Researcher: The target is the copper(I)-binding protein from Sphingomonadaceae.
Target sequence: MRVVPLVLMSVTLAACHTAPAEPQASDAWIRLPAVPGRPGAAYFTLTGGKSDDALVGVSTPAAARSELHESMKNDAGMMTMQALKSVRLAAGGTVKFAPGAKHVMLFDIGADVRPGANVPMTLTLASGAAVKTTAHVVAAGEDASE
Starting antibody Fv, H: and L: chains each numbered sequentially from 1: VH: EVQLVESGGGLVQPGKSLKLSCEASGFTFSSYYMHWVRQAPGRGLESVAYIEPDGSTTKYADAVKGRFTVSRDNAKNLLFLQMNILKSEDTAMYYCARDTKPSLYWGQGTMVTVSS VL: DIQMTQSPSSLPASLGDRVTINCQASQDTFFLLNWYQQKPGKAPKLLIYYTKQLADGVPSRFSGSGSGRDSSFTISSLESEDIGSYYCQQSYEDLYTFGPGTKLEIK

Predicted starting complex, target first:
Amino acid sequence: MRVVPLVLMSVTLAACHTAPAEPQASDAWIRLPAVPGRPGAAYFTLTGGKSDDALVGVSTPAAARSELHESMKNDAGMMTMQALKSVRLAAGGTVKFAPGAKHVMLFDIGADVRPGANVPMTLTLASGAAVKTTAHVVAAGEDASE
Amino acid sequence: EVQLVESGGGLVQPGKSLKLSCEASGFTFSSYYMHWVRQAPGRGLESVAYIEPDGSTTKYADAVKGRFTVSRDNAKNLLFLQMNILKSEDTAMYYCARDTKPSLYWGQGTMVTVSS
Amino acid sequence: DIQMTQSPSSLPASLGDRVTINCQASQDTFFLLNWYQQKPGKAPKLLIYYTKQLADGVPSRFSGSGSGRDSSFTISSLESEDIGSYYCQQSYEDLYTFGPGTKLEIK
């Protein structure tokens, strides 16, 4: 009678978490313009909830107006830029706003907004959801990840 | 109350010009994209032109490019449409519309009839 | 340009009916799709924005749904005041385009 050893293979569950119940924002920051009166930039990571949606606006009391934009390099290495009216947000998906990619242009940033401040920021979705977060303000030429 | 009141429509001969006006009230006019949209009698809605809040950028439907000019006077809360070289196919009700992002808020329109 | 179609073009219905109007865009509208009602001799009136959001003062019997290229507009229980023409409209591109319209009539 030969006993065959049973090898138990541990199955590690990949981090396949279900989508959050609601959309979430993280790692939000604002880079001030180098020249007063020029636009600043806002960045963040936006994670979808249980349903497909779209980002349609961003607001903050730190600026009078904002616009969604995307920058990219073409095959010649030149930056191209276009305004975005909407950015798709898949259920459980992630959209990152980062330098050199998608960004929020912030117009007429208040003179009292200084590096080191934390300001509220609201992301408005097509579904009507409002995702509230806090953005850390950094000086021109800096990156909040550092 | 938000109001948009168009004026300047009427009967004109082909090849002539007409200038439409829209007076805005009840909102901060200088903050909004503005549009002209037309509707020929018994027909659907057709975008004609739009203009950015500061007037810096305009766009036109192909059918009117080179003939129509949209402009605004933010100090007076006025939107304009200069229509040159009018054609019979330009006959329509012309609506002034505020873009609230996400959508249009419409005036009552002014009728333009191009007929010999 | 984003081309818009609507079906049906004419819709006879009875009071109390559930009515559905369909709209298709030639490309994804990214939820930037609106519905307007136009009564004879009147300017269009906004009913639905962002595909499914009810505009202020619009009765809850009106609703919208859809994603991508396809959307629909529904009246849950038709009332006599709902007679008129209905237009879908994309606002993704700078120059907006409209569906050809659906004429809703009481039969």
All structures and binding outcomes discussed here are computed; none is measured.

Researcher: The first variant makes one swap in the starting design, H:Y33→F in CDR-H1. The old tyrosine has no lasting contact with the target. Is the predicted effect on affinity positive, negative or null?

Modeller: Negative, by a plain margin, so the starting design remains the best. F33 has no reliably modelled position against the target. The swap removes only a hydroxyl, and the contacts don't explain the loss.

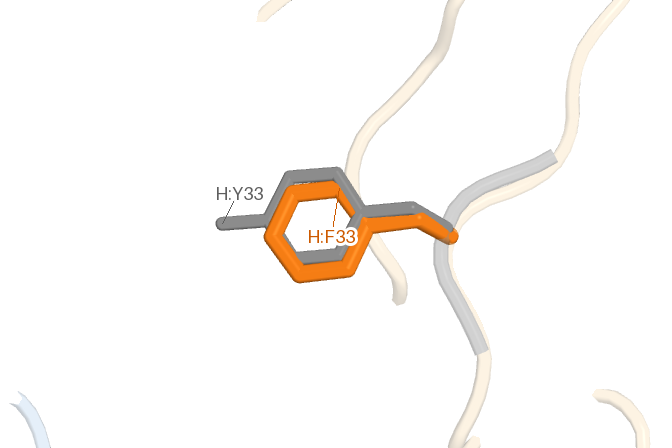
Close-up of H:Y33→F, old side chain gray and new one orange, with the variant laid onto the earlier design's pose and no target residue (blue) close enough to be drawn. Dashes in these pictures mark polar contacts in a single prediction; the text counts only contacts that most of the models share.

Researcher: Again from the starting design, the next variant pairs H:Y33→F with L:Y96→W in CDR-L3. H:Y33 touches nothing lasting, and L:Y96 only grazes the target's K85. Is this variant a poorer predicted binder than the best design so far?

Modeller: No, it is predicted to be a far better one, and both swaps carry forward. The whole pose shifts. H:F33 now lies against the target's A83, L84 and K85, while L:W96 still only grazes K85. Elsewhere, H:D99 gains a salt bridge with K85, and L:D28 gives up its salt bridge with R88 and sits near D52, another acid. The new aromatic contact and the D99 charge pair probably help. F33 alone does worse and W96 alone is untested, so the credit belongs to the pair.

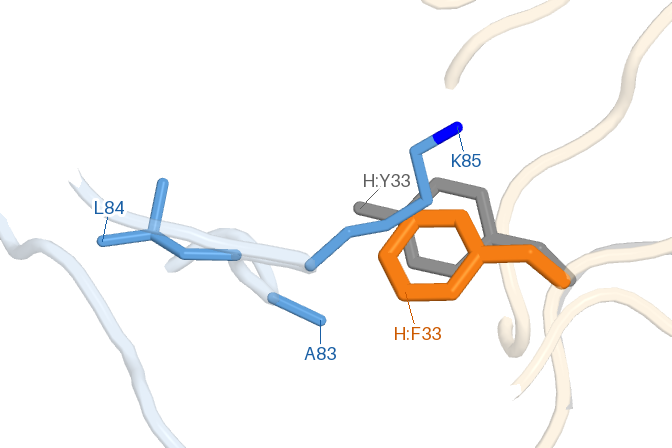
Close-up of H:Y33→F in the paired variant, the old binder laid onto the new pose, with the target's A83, L84 and K85.

Researcher: Next is L:D28→H in CDR-L1. In the best design so far, D28 rests against the target's D52, like charge beside like charge. Could the swap weaken the predicted interaction?

Modeller: Yes, it likely weakens it, plainly though not drastically, so D28 stays. H28 makes only slight contact with D52, and nearby L:L32 loses its contact with the target's A54. Removing an acid from beside an acid might be expected to help, so charge alone doesn't account for this. The lost contacts may.

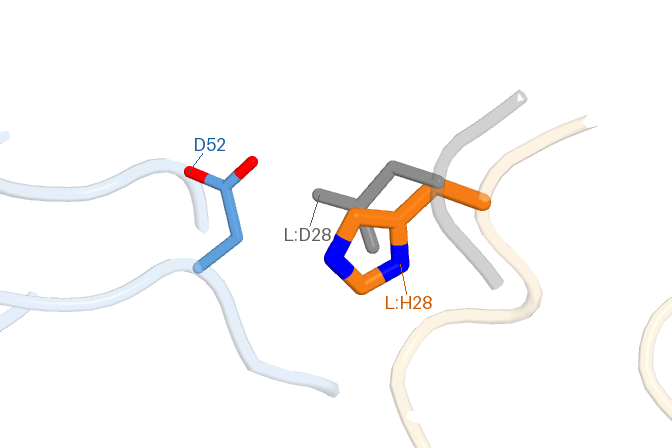
Close-up of L:D28→H with the target's D52.

Researcher: Now two swaps together: L:K52→H in CDR-L2 and L:Y92→H in CDR-L3. K52 just brushes the target's S127. Y92 lies against R88 and hydrogen-bonds to it. What is the predicted effect on affinity?

Modeller: Negative, and large; neither swap is kept. Yet H52 gains a hydrogen bond to the backbone of S127, and H92 keeps both the packing and the hydrogen bond with R88. The listed contacts don't explain the drop, and the pair can't show which swap is responsible.

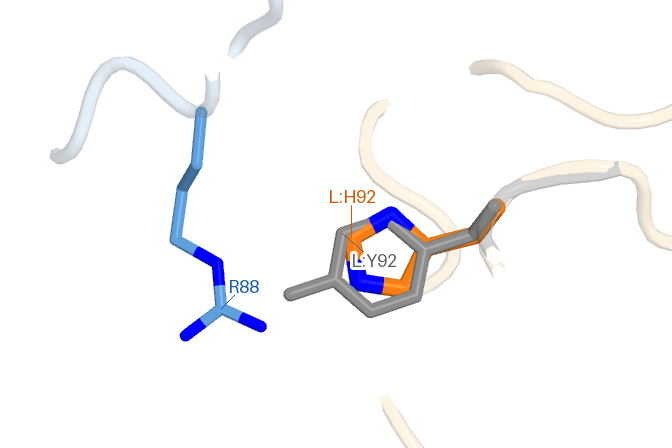
Close-up of L:Y92→H with the target's R88.

Researcher: In CDR-H1, the next variant has H:S31→Y. The serine makes only marginal contact with the target's R65 and E67. Is the result a poorer predicted binder than the best design so far?

Modeller: Yes, a far poorer one, so S31 remains. Y31 finds no lasting contact of its own, and its neighbours lose some: H:F33 with K85, L:D28 with D52, L:F30 with D53. A likely reason is bulk, with the larger ring disturbing the fit around it.

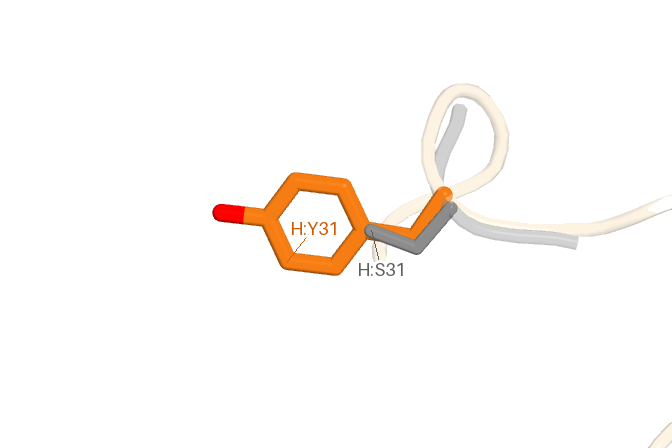
Close-up of H:S31→Y, the old binder laid onto the new pose, with no target residue close enough to be drawn.

Researcher: Back in CDR-L1, consider L:F31→L. F31 lies against the target's D53, A126 and S127. Could this swap weaken the predicted interaction?

Modeller: Unlikely; it should strengthen it, by a plain margin, and L31 joins the best design so far. Leucine keeps all three contacts. L:F30 also reaches A90, L:Q53 hydrogen-bonds to the backbone of A126, and the backbone of L:E93 hydrogen-bonds to K85, while L:D28 loses its packing against D52. Perhaps the smaller side chain stays greasy enough here while letting its neighbours settle closer.

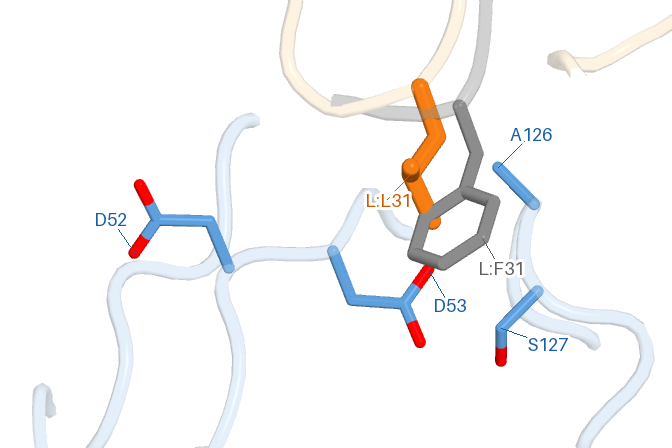
Close-up of L:F31→L with the target's D52, D53, A126 and S127.

Researcher: One position earlier, the variant is L:F30→S. F30 covers the target's D52, D53, R88, L89 and A90. Is the predicted effect positive, negative or null?

Modeller: Negative, and large, so F30 stays. S30 hydrogen-bonds to R88, and L:D28 regains a salt bridge with R88 along with a backbone hydrogen bond to it, but L:Q53 loses its bond to the backbone of A126. The new polar contacts apparently don't repay the loss of a broad aromatic surface.

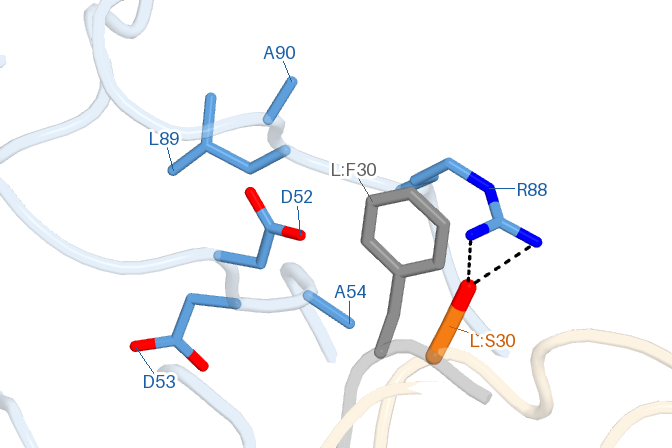
Close-up of L:F30→S with the target's D52, D53, A54, R88, L89 and A90.

Researcher: Another double: H:F33→T in CDR-H1 with L:Y50→R in CDR-L2. F33 lies against the target's A83, L84 and K85; Y50 lies against V56 and A126. Is this a poorer predicted binder than the best design so far?

Modeller: Yes, a far poorer one, and both old residues are retained. The model places neither T33 nor R50 with confidence. Each swap gives up aromatic surface, and R50 puts a charge where the neighbours are nonpolar, so either could plausibly hurt. Their shares can't be separated.

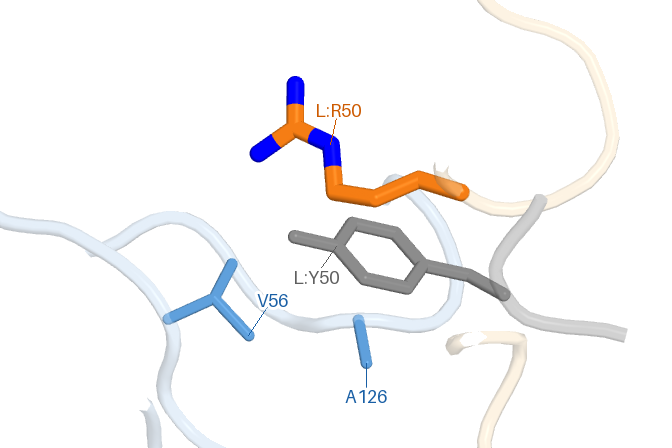
Close-up of L:Y50→R with the target's V56 and A126.

Researcher: In CDR-L1 again, L:L32→Y. The leucine nestles against the target's A54. Could the swap weaken the predicted interaction?

Modeller: Yes, it likely weakens it a great deal, so L32 stays. Y32 has no dependable modelled position. Tyrosine is larger and more polar than leucine, and may simply not fit beside A54.

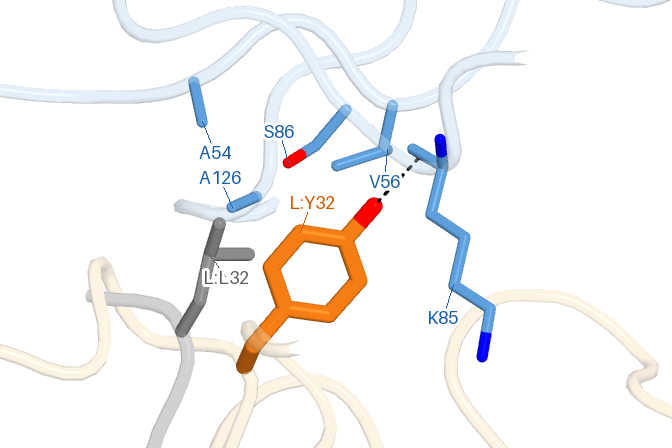
Close-up of L:L32→Y with the target's A54, V56, K85, S86 and A126.

Researcher: What about L:L32→N, at the same residue and the same A54 contact? Is the predicted effect positive, negative or null?

Modeller: Negative, and again large; leucine is kept. N32 isn't placed confidently either. Asparagine is closer to leucine in size, so bulk can't be the whole story at this position. Both failed replacements are more polar, which suggests that a greasy side chain matters here.

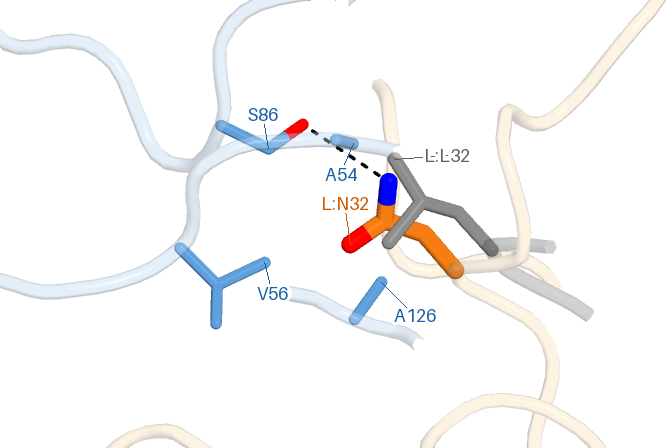
Close-up of L:L32→N with the target's A54, V56, S86 and A126.

Researcher: Returning to L:F30, which spans D52, D53, R88, L89 and A90 on the target, the variant is F30→D. Is it a poorer predicted binder than the best design so far?

Modeller: Yes, far poorer, and F30 stays. D30 has no trustworthy modelled position. It lacks the aromatic surface, as serine does, and it would bring negative charge towards D52 and D53. R88 nearby evidently doesn't make up for that.

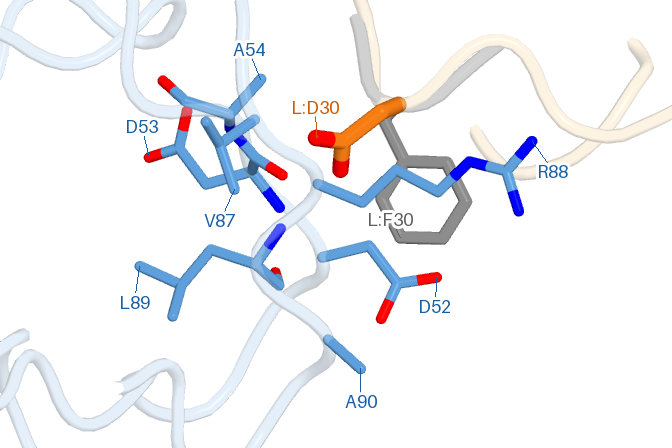
Close-up of L:F30→D, the variant laid onto the earlier design's pose, with the target's D52, D53, A54, V87, R88, L89 and A90.

Researcher: Next, L:Y92→F in CDR-L3. Y92 both packs against the target's R88 and hydrogen-bonds to it. Could losing the hydroxyl weaken the predicted interaction?

Modeller: Unlikely; it should stay similar, so the best design so far keeps Y92. F92 still lies against R88 without the hydrogen bond, which suggests that the bond adds little.

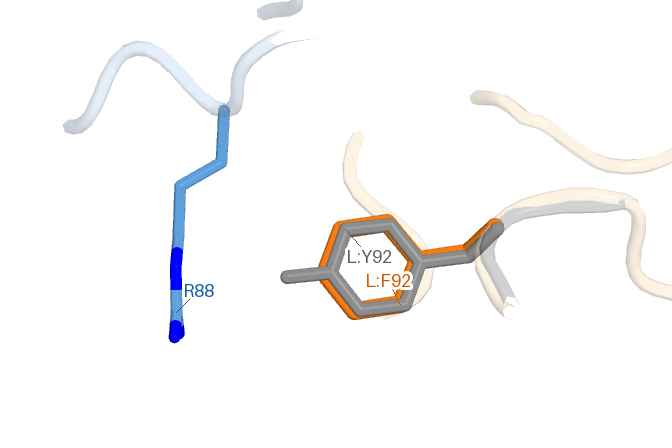
Close-up of L:Y92→F with the target's R88.

Researcher: In CDR-H2, H:K59→Q. The lysine has no lasting target contact. Is the predicted effect positive, negative or null?

Modeller: Null, so K59 remains. Q59 makes no lasting contact either, consistent with a position outside the working interface.

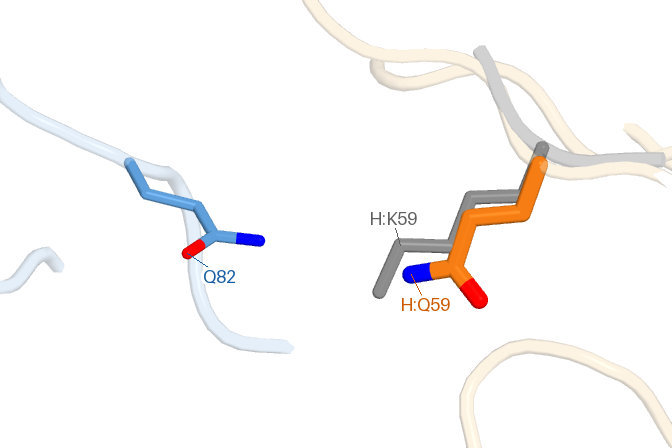
Close-up of H:K59→Q with the target's Q82.

Researcher: Once more at L:Y92, with its packing and hydrogen bond to R88, this time Y92→L. Is the variant a poorer predicted binder than the best design so far?

Modeller: No, it is predicted to be plainly better, and L92 is carried forward. Leucine keeps the packing on R88 and drops the hydrogen bond, while H:E52 gains contact with A83. Leucine's smaller, nonaromatic side chain may suit the spot, but the contacts only partly explain the gain.

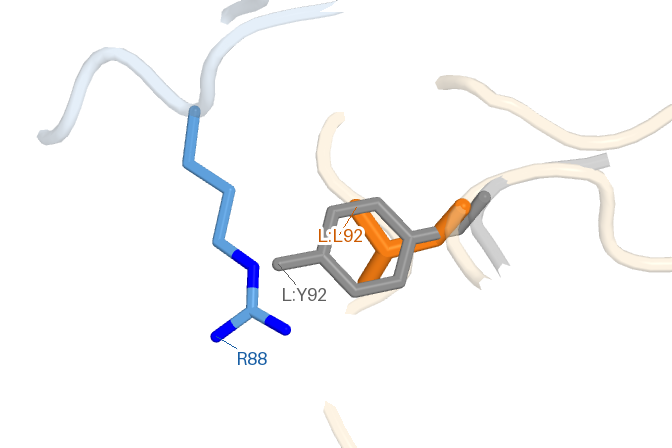
Close-up of L:Y92→L with the target's R88.

Researcher: Which design stands as the overall best?

Modeller: This last one, with H:Y33→F, L:Y96→W, L:F31→L and L:Y92→L. It is predicted to bind far better than the starting design, and its modelled interface is confident.
Final design: VH: EVQLVESGGGLVQPGKSLKLSCEASGFTFSSYFMHWVRQAPGRGLESVAYIEPDGSTTKYADAVKGRFTVSRDNAKNLLFLQMNILKSEDTAMYYCARDTKPSLYWGQGTMVTVSS VL: DIQMTQSPSSLPASLGDRVTINCQASQDTFLLLNWYQQKPGKAPKLLIYYTKQLADGVPSRFSGSGSGRDSSFTISSLESEDIGSYYCQQSLEDLWTFGPGTKLEIK

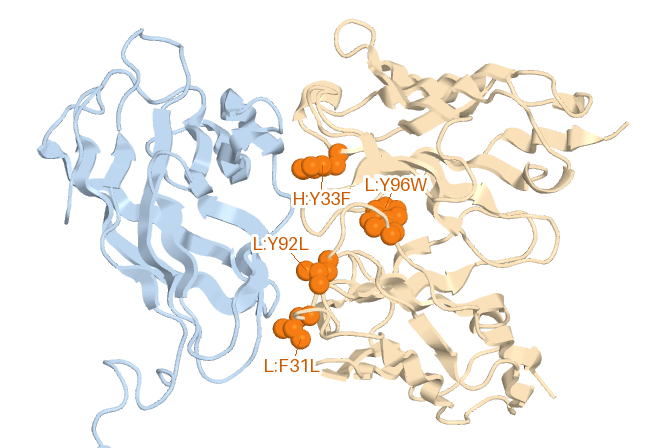
The whole final complex, target pale blue and binder pale orange, with the side chains that differ from the start as orange spheres.

Researcher: So what does this target want from a binder?

Modeller: The predictions favor greasy side chains at the centre, with charge at chosen points. L:F30 needs its broad aromatic surface over D52, D53, R88, L89 and A90; serine and aspartate both fail badly. L:L32 should stay leucine against A54, since tyrosine and asparagine both fail. At L:31, leucine is favored over phenylalanine.

At L:92, leucine is favored, phenylalanine matches tyrosine, and histidine appears only in a failed pair, so packing on R88 seems to matter more than hydrogen bonding to it. H:F33 belongs against A83, L84 and K85, but its benefit is seen only alongside L:W96. L:Y50 looks worth keeping beside V56 and A126, though its one replacement is also part of a pair.

For charge, an acid at H:D99 suits the basic K85, and H:E52 hydrogen-bonds to Q82 and the backbone of A83; neither is tested by a swap. L:D28 is better kept than changed to histidine, for reasons that remain unclear.

What to avoid: polar replacements at L:30 and L:32, added bulk at H:31, and effort spent on H:59, where lysine and glutamine come out alike.